A phenylalanine on a loop is the most distinctive residue of this site on the PpiC domain of the foldase PrsA from Clostridium botulinum. The site also includes leucines, histidines and loops rich in polar residues.

Target sequence: PNTMNVSHILVKTEDEAKKVKKRLDAKEDFAKVAKEVSQDGSKDKGGLLGDISYSDSNLDPTFLKAAIALKEGAISNPVHTQFGYHIIKINS

The starting binder, an antibody Fv: VH: QITLKESGPTLVKPTQTLTLTCTVSGFSLTSAGVNWIRQPPGKALEWLGVIYYGDYKKYNAAFMSRLTITKDNSKNQVVLTMNNMDPVDTATYYCARIPLSVIPRELDYWGQGTLVTVSS VL: DIQMTQSPSSLSASVGDRVTITCKASQDISDNLAWYQQKPGKAPKLLIYDASTRFTGVPDRFSGSGYGTDFTFTISSLQPEDIATYFCQQYDTYPFTFGQGTKLEIK

A model of the two together, with the target as the first chain:
Amino acid sequence: PNTMNVSHILVKTEDEAKKVKKRLDAKEDFAKVAKEVSQDGSKDKGGLLGDISYSDSNLDPTFLKAAIALKEGAISNPVHTQFGYHIIKINS
Amino acid sequence: QITLKESGPTLVKPTQTLTLTCTVSGFSLTSAGVNWIRQPPGKALEWLGVIYYGDYKKYNAAFMSRLTITKDNSKNQVVLTMNNMDPVDTATYYCARIPLSVIPRELDYWGQGTLVTVSS
Amino acid sequence: DIQMTQSPSSLSASVGDRVTITCKASQDISDNLAWYQQKPGKAPKLLIYDASTRFTGVPDRFSGSGYGTDFTFTISSLQPEDIATYFCQQYDTYPFTFGQGTKLEIK
């Protein structure tokens, strides 16, 4: 398939993103953490963005590159974009 | 209560420049983007472009040579400028809010629209 | 550009009827599809986004479904206040594009 199913959590600072990563590495539920802390519009869906094309030209290129580099089930380190700091998860 | 309201001239002569202002209330332009959309009489809606936080913009390629979208966050205003108007540009023009996200989202709140007629 | 083809163009139904409108995308848009209601002389209102999620305050009689290219919007029991034009919109790829609309009338 030419798509990946992606979730993310957006926070303002790198320190906040590192705390989110630690919580997720400790196996807290991703959707719950997203609903608590994310500033993105996907917050109410537990951070779910849905299916994203590997060649999506409408997406922030730094975000896309980081998402493409992840394996299924993996959660990224903090990724910095003009929106703030993201923690990205590849669902499938 | 989230609102958007379009204002500007209702009649423009061919070749003139249209300037429309979208005034927003109930949210900050740093927390959401604003789109411009138009609907020619009897035809489908046409998306013109969007401006987001951080001056990030996207324009419809069909219009981008004569289209500019700008904003003033402190005035809660987004401005559409469209050069070289033609009678085929006669339409109702809307501004609409888009939730801030790394991917494109739905247009959740719309202004009432303003009819712009382009004729001699 | 992604073309959105809506069917039917107009529809007449009785109060209480189930109403179904379809929208077909010219390419895969995943679930990046919204449905809007526009009453004459009024601003469009968002009803459904992400193909099946009701926007806040939208009555339960409105629903949506679909994924990929084929999408359906349903009013389960038509009410008099539902007289409007309904249109779909994709937001998968810029430029955003809209269906031509379905004018719904009560007979």

Binder residues are marked heavy or light, and numbering runs sequentially along each chain, following no antibody scheme. All structures and outcomes here are computed, with a score for the predicted interface deciding each comparison in place of an experiment.

## Variant 1: heavy CDR3

Heavy V102I and I103F leave the design ranked as poorly as the start, which remains the current lead. Both mutations enlarge hydrophobic side chains, but neither design can be placed reliably on the target, so there are no contacts to compare.

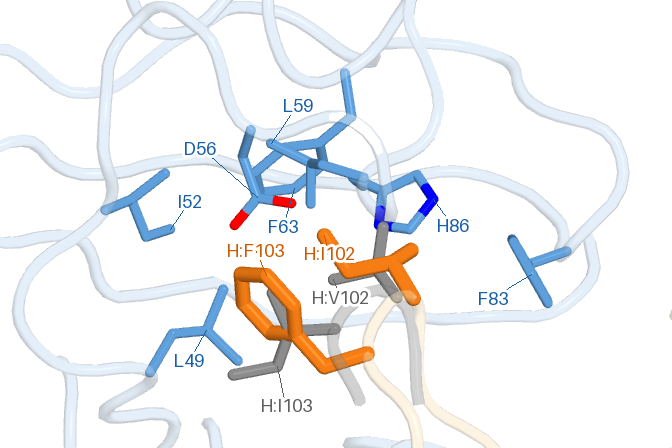
Heavy V102I and I103F near target Leu49, Leu59 and Phe83, with old side chains gray, new ones orange and target residues blue. The close-ups each come from a single predicted structure, whose polar contacts are dashed; the text follows the consensus of the predictions, so the two can differ.

## Variant 2: heavy 58

Heavy K58N fares no better by the score and is dropped. Trading a long, positive side chain for a short, neutral amide leaves the binding position unresolved.

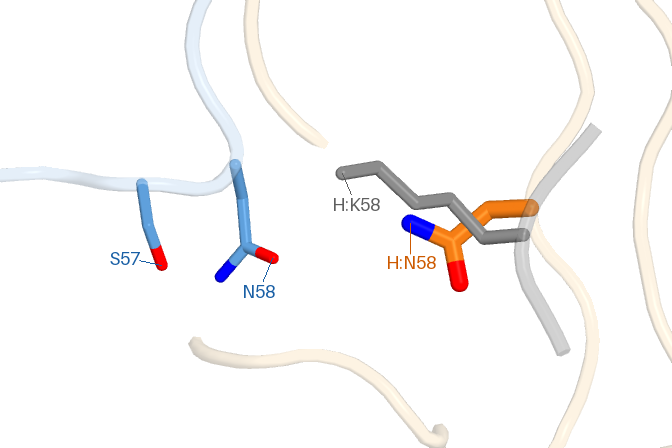
Heavy K58N beside target Ser57 and Asn58.

## Variant 3: heavy CDR2 and light CDR3

Heavy G54A and Y56S with light Y94E tie with the start and are not kept. They remove two aromatic rings, restrict a flexible backbone position and add a negative charge, still without a dependable model of the complex.

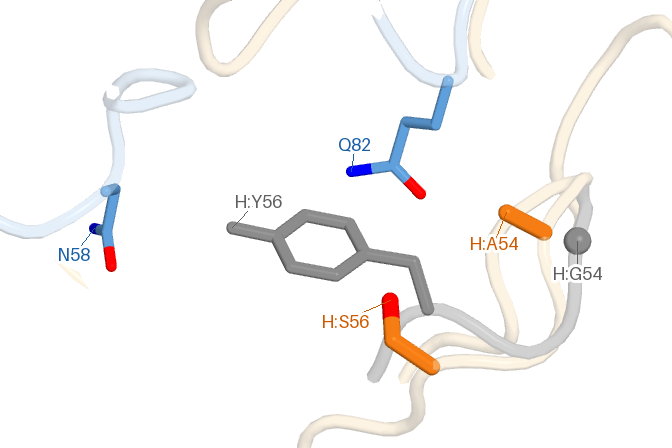
Heavy G54A and Y56S near target Asn58 and Gln82.

## Variant 4: heavy 53 and 58

With heavy Y53L and K58R, the design comes out ahead in the prediction and becomes the current lead. Contacts can now be read: heavy Leu53 rests against target Phe83, and heavy Arg58 hydrogen-bonds to the backbone of target Ser57 and Asn58. Leucine suits an aromatic surface, and arginine offers several donors to a loop's carbonyls. Either mutation, or both, could be responsible.

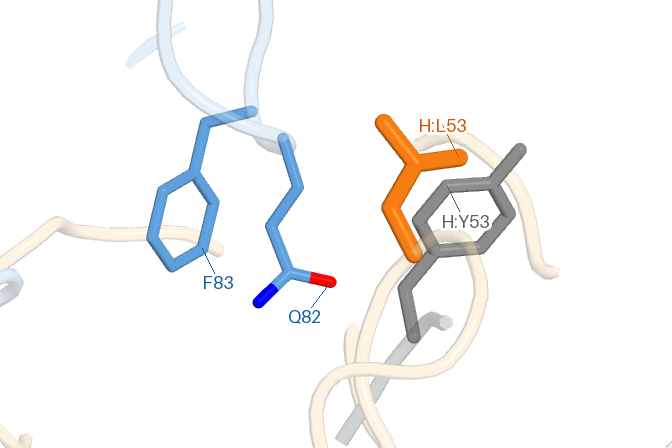
Heavy Y53L beside target Gln82 and Phe83.

## Variant 5: heavy 103

Heavy I103M is about level with the current lead and is set aside. Isoleucine contacts target Leu49, while the more flexible methionine also reaches Ile52. Further contacts appear, including heavy Val102 with target His86, but the extra packing brings no clear predicted benefit.

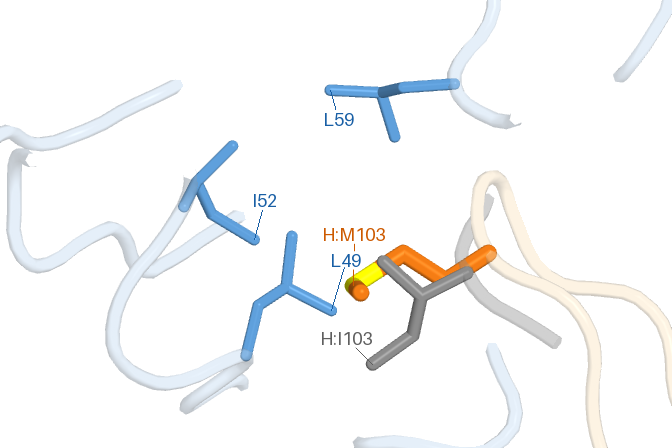
Heavy I103M among target Leu49, Ile52 and Leu59.

## Variant 6: light 92

Light D92K is far superior by the score and is carried forward. The old CDR3 aspartate only grazes target Asn58, whereas lysine hydrogen-bonds to the backbone of target Asp51. Light Thr93 and the backbone of light Tyr94 also gain hydrogen bonds to target Asn58. Longer reach and a positive charge near an acidic residue plausibly help seat the whole loop.

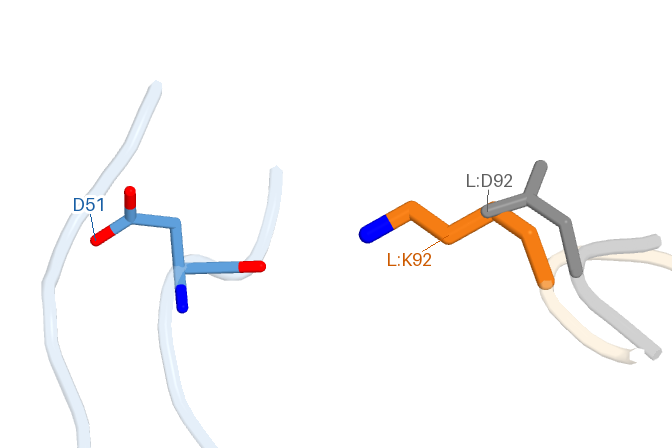
Light D92K beside target Asp51.

## Variant 7: heavy 100 and light 94

Heavy L100T with light Y94S underperforms badly in silico and is discarded. In the current lead, heavy Leu100 lies against target Leu10 and Phe83 and makes a backbone-to-backbone hydrogen bond with target Gly41. Light Tyr94 meets target Asn58 through packing and a backbone hydrogen bond. With small polar replacements, the complex is no longer reliably placed, perhaps because packing surface is lost at either position or both.

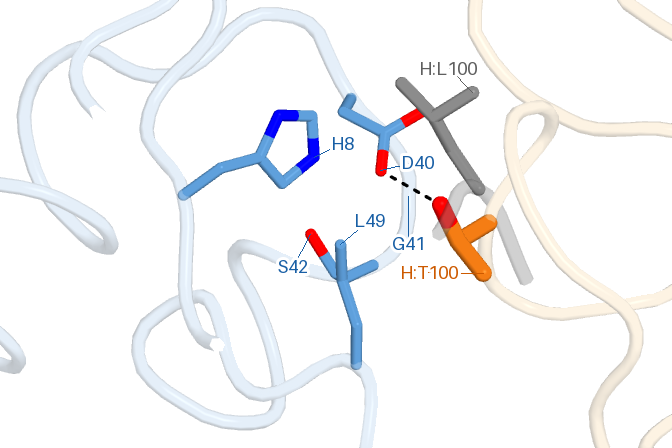
Heavy L100T near target His8, Asp40 and Gly41, with the old binder overlaid on the new pose.

## Variant 8: heavy 53 and 58

Heavy L53P and R58K make little difference to the score, so the current lead stands. Position 53 only skims the target before and after, and lysine loses the arginine's bonds to the backbone of target Ser57 and Asn58. Heavy Ile103 also leaves target Leu59. Heavy Tyr52 and Tyr56 settle against target Phe83, which may compensate.

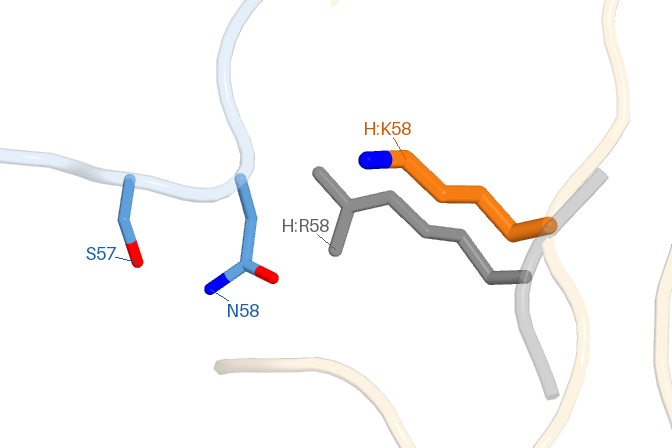
Heavy R58K beside target Ser57 and Asn58.

## Variant 9: light 53

Light T53A is roughly neutral and is not adopted. The CDR2 threonine just brushes target Lys45, and alanine has no lasting contact, so there seems little to lose. Elsewhere, light Tyr49 gains a hydrogen bond to target Asp44, while heavy Arg105 approaches the like charge of target Lys45.

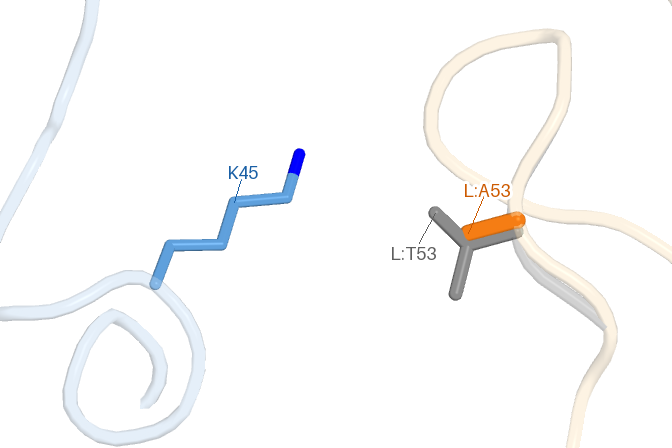
Light T53A near target Lys45.

## Variant 10: heavy CDR2 and CDR3

Heavy R58Y, L100Y and P104N come out far behind in the prediction and are dropped. They replace the arginine bonded to target Ser57 and Asn58, the leucine against target Leu10 and Phe83, and a proline skimming target Asn58. No trustworthy pose remains. Lost hydrogen bonds, crowding by tyrosine and a looser loop are all possible causes.

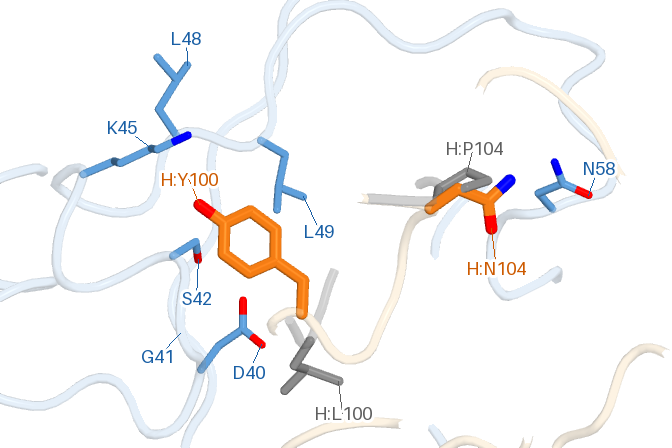
Heavy L100Y and P104N near target Gly41, Leu49 and Asn58, with the old binder overlaid on the new pose.

## Variant 11: light 93

Light T93S is slightly superior by the score and joins the current lead. Threonine hydrogen-bonds to target Asn58, which serine scarcely reaches, and heavy Val102 loses its contact with target Leu59. These losses do not explain the small gain.

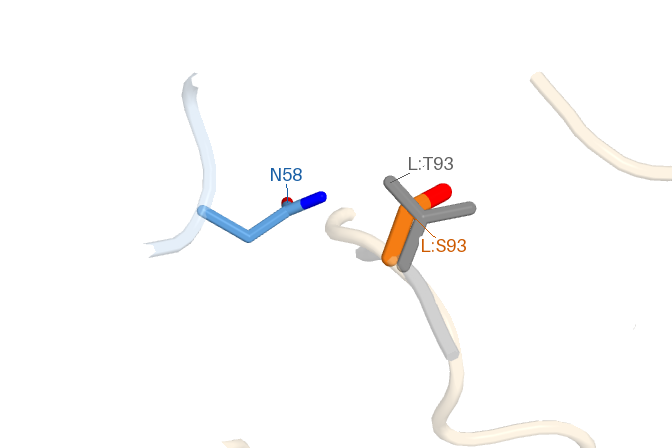
Light T93S beside target Asn58.

## Variant 12: light 31

Light D31W finishes about even with the current lead, which is retained. The CDR1 aspartate has no stable partner here, while tryptophan spreads across target Lys45, Leu48 and Gly50. Among other shifts, light Tyr67 bonds to target Asp51 and heavy Tyr56 leaves target Gln82. The large ring appears to fit without giving a net advantage.

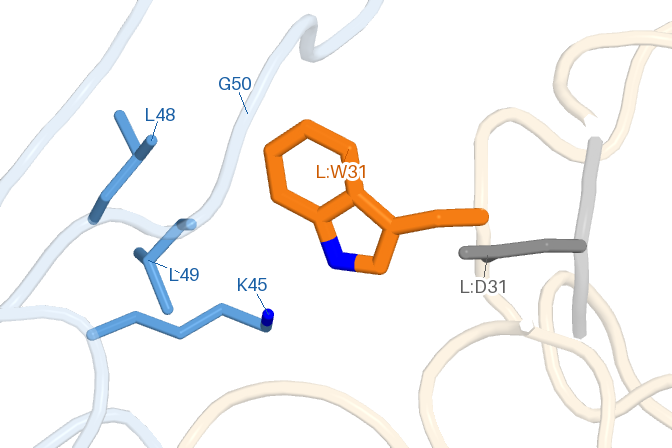
Light D31W near target Lys45, Leu48, Leu49 and Gly50.

## Variant 13: heavy CDR2 and light CDR3

Heavy L53N and R58K with light S93T underperform in silico and are not kept. Heavy Asn53 exchanges packing against target Phe83 for a hydrogen bond to the Gln82 backbone. Heavy Lys58 bonds to the backbone of target Ser57 but no longer Asn58. Light Thr93 and Lys92 regain bonds to target Asn58 and Asp51 respectively, so added hydrogen bonds do not assure a better result. No single mutation can be blamed.

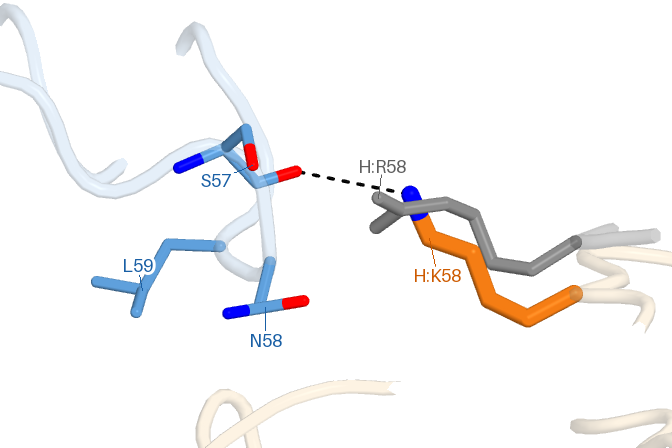
Heavy R58K near target Ser57, Asn58 and Leu59.

## Variant 14: heavy 53 and light 94

Heavy L53N and light Y94F leave the score essentially unchanged and are set aside. Asparagine only grazes target Gln82 and Phe83, while heavy Val102 gains contact with that ring. Light Phe94 preserves the tyrosine's packing and backbone bond with target Asn58, suggesting that the hydroxyl is dispensable.

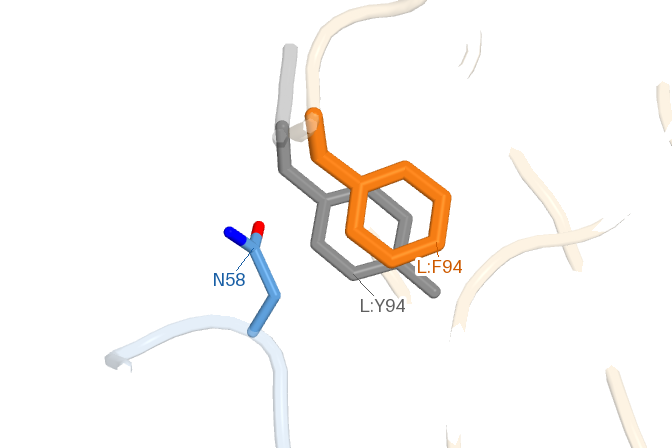
Light Y94F beside target Asn58.

## Variant 15: heavy 58

Heavy R58N is inferior by the score, so arginine stays. The bonds to the backbone of target Ser57 and Asn58 disappear, probably because asparagine is too short. New contacts elsewhere, including light Asp50 and Thr53 with target Lys45, apparently fail to compensate, although variant 8 absorbs the same loss.

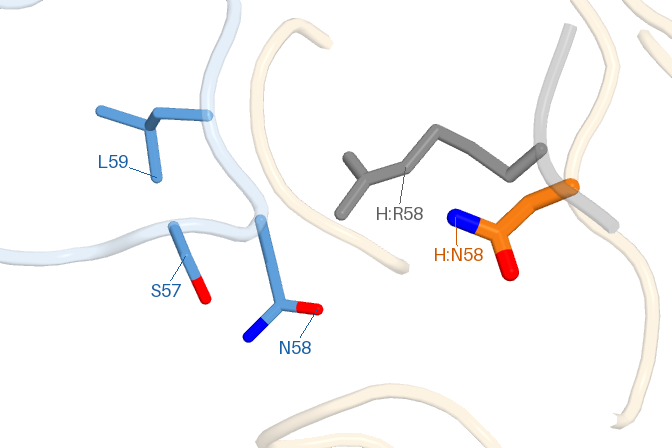
Heavy R58N near target Ser57, Asn58 and Leu59.

## Variant 16: heavy 53 and 54

Heavy L53P and G54K come out behind in the prediction and are discarded. Proline gives up the leucine's contact with target Phe83, while lysine leans on target Gln82, which glycine hardly reaches. Heavy Arg58 also loses its bond to target Ser57. Since proline is tolerated in variant 8, replacing the flexible glycine beside it may strain the loop, though this is not tested separately.

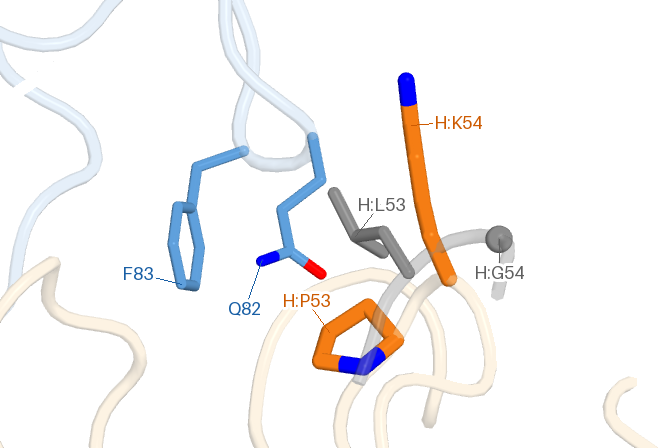
Heavy L53P and G54K beside target Gln82 and Phe83.

## Variant 17: heavy 32 and 98

Heavy A32Y with I98M outperforms the current lead in silico and replaces it. Neither position holds a contact with the target before or after. Heavy Val102 gains packing against target Phe83, and light Lys92 recovers its bond to the backbone of target Asp51. An indirect effect on loop shape is plausible, with each mutation's share unknown.

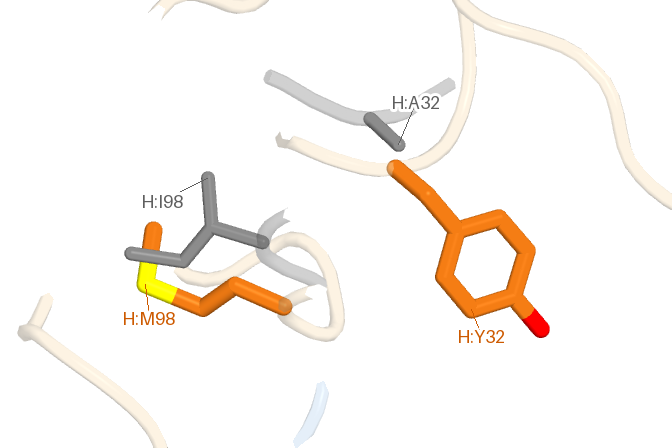
Heavy A32Y and I98M, with no target residue near enough to draw.

## Variant 18: light 93

Light S93T produces a near tie, and serine is retained. Threonine turns a glancing contact with target Asn58 into a hydrogen bond. Taken with variant 11, this suggests that the bond adds little, perhaps because water can satisfy the same groups.

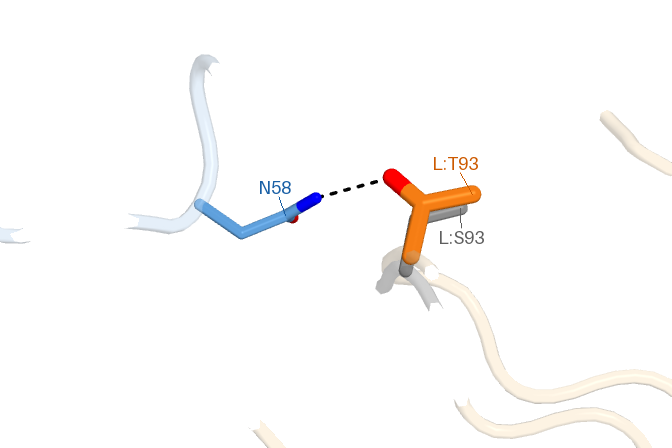
Light S93T beside target Asn58.

## Variant 19: heavy 105, light 31 and 96

Heavy R105L with light D31W and F96L comes out ahead in the prediction, and all three are kept. Heavy Leu105 lies against target Gly41, where arginine has no steady partner. Light Trp31 covers target Leu48, Leu49 and Gly50, giving up the salt bridge to target Lys45 that aspartate makes in variant 17. Light 96 has no regular contact either way.

Heavy Val102 takes over target Leu59 from heavy Ile103 and leaves target His86. Removing a positive charge near target Lys45 may help, but the gain belongs to the combination, since light D31W alone is neutral in variant 12.

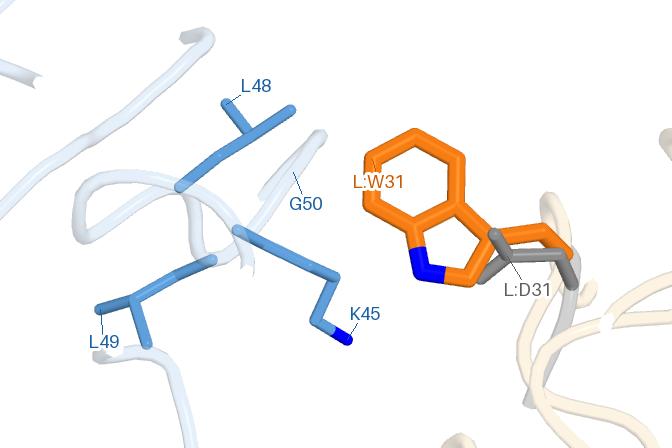
Light D31W near target Lys45, Leu48, Leu49 and Gly50.

## The resulting design

Variant 19 is the best overall, far superior to the start by the score and with a confidently predicted interface. It carries heavy A32Y, Y53L, K58R, I98M and R105L, plus light D31W, D92K, T93S and F96L.

Its sequence: VH: QITLKESGPTLVKPTQTLTLTCTVSGFSLTSYGVNWIRQPPGKALEWLGVIYLGDYKRYNAAFMSRLTITKDNSKNQVVLTMNNMDPVDTATYYCARMPLSVIPLELDYWGQGTLVTVSS VL: DIQMTQSPSSLSASVGDRVTITCKASQDISWNLAWYQQKPGKAPKLLIYDASTRFTGVPDRFSGSGYGTDFTFTISSLQPEDIATYFCQQYKSYPLTFGQGTKLEIK

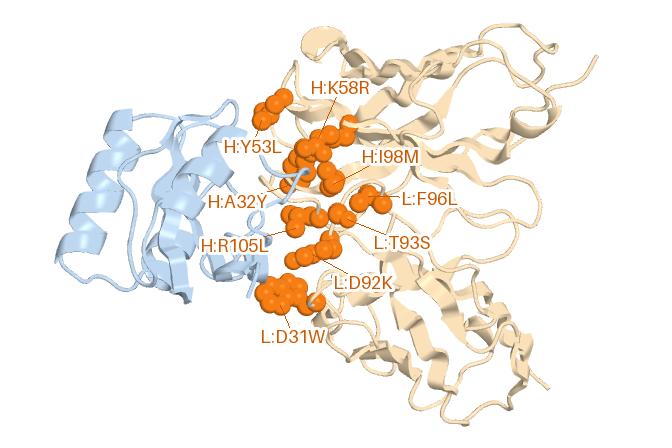
The final complex, with the target pale blue, the binder pale orange and side chains that differ from the start as orange spheres.

## What this target wants

The predictions favor a hydrophobic heavy CDR3. Heavy Val102 sits among target His8, Leu49, Leu59, Phe63 and Phe83, flanked by heavy Leu100, Ile103 and Leu105. Hydrogen bonds tie heavy Ser101 and the loop's backbone to the target's Asp40 and Gly41 segment. Heavy Tyr52, Leu53 and Tyr56 cover target Gln82 and Phe83, though heavy 53 accepts other residues in some combinations.

Around this core, the predictions favor long, positive side chains that reach the target's backbone. Single mutations support lysine over aspartate at light 92, facing target Asp51, and arginine over asparagine at heavy 58, facing target Ser57 and Asn58. Light Asp50 pairs with target Lys45, light 94 accepts tyrosine or phenylalanine, and light 31 has room for tryptophan. Supporting positions such as heavy 32 and 98 deserve attention even without direct contacts.

Combinations that put threonine or tyrosine at heavy 100, serine at light 94 or lysine at heavy 54 are disfavored, although the individual costs are not isolated. Extra contacts alone are a poor reason to keep a mutation, as heavy Met103 and light Thr93 both add them without a predicted gain.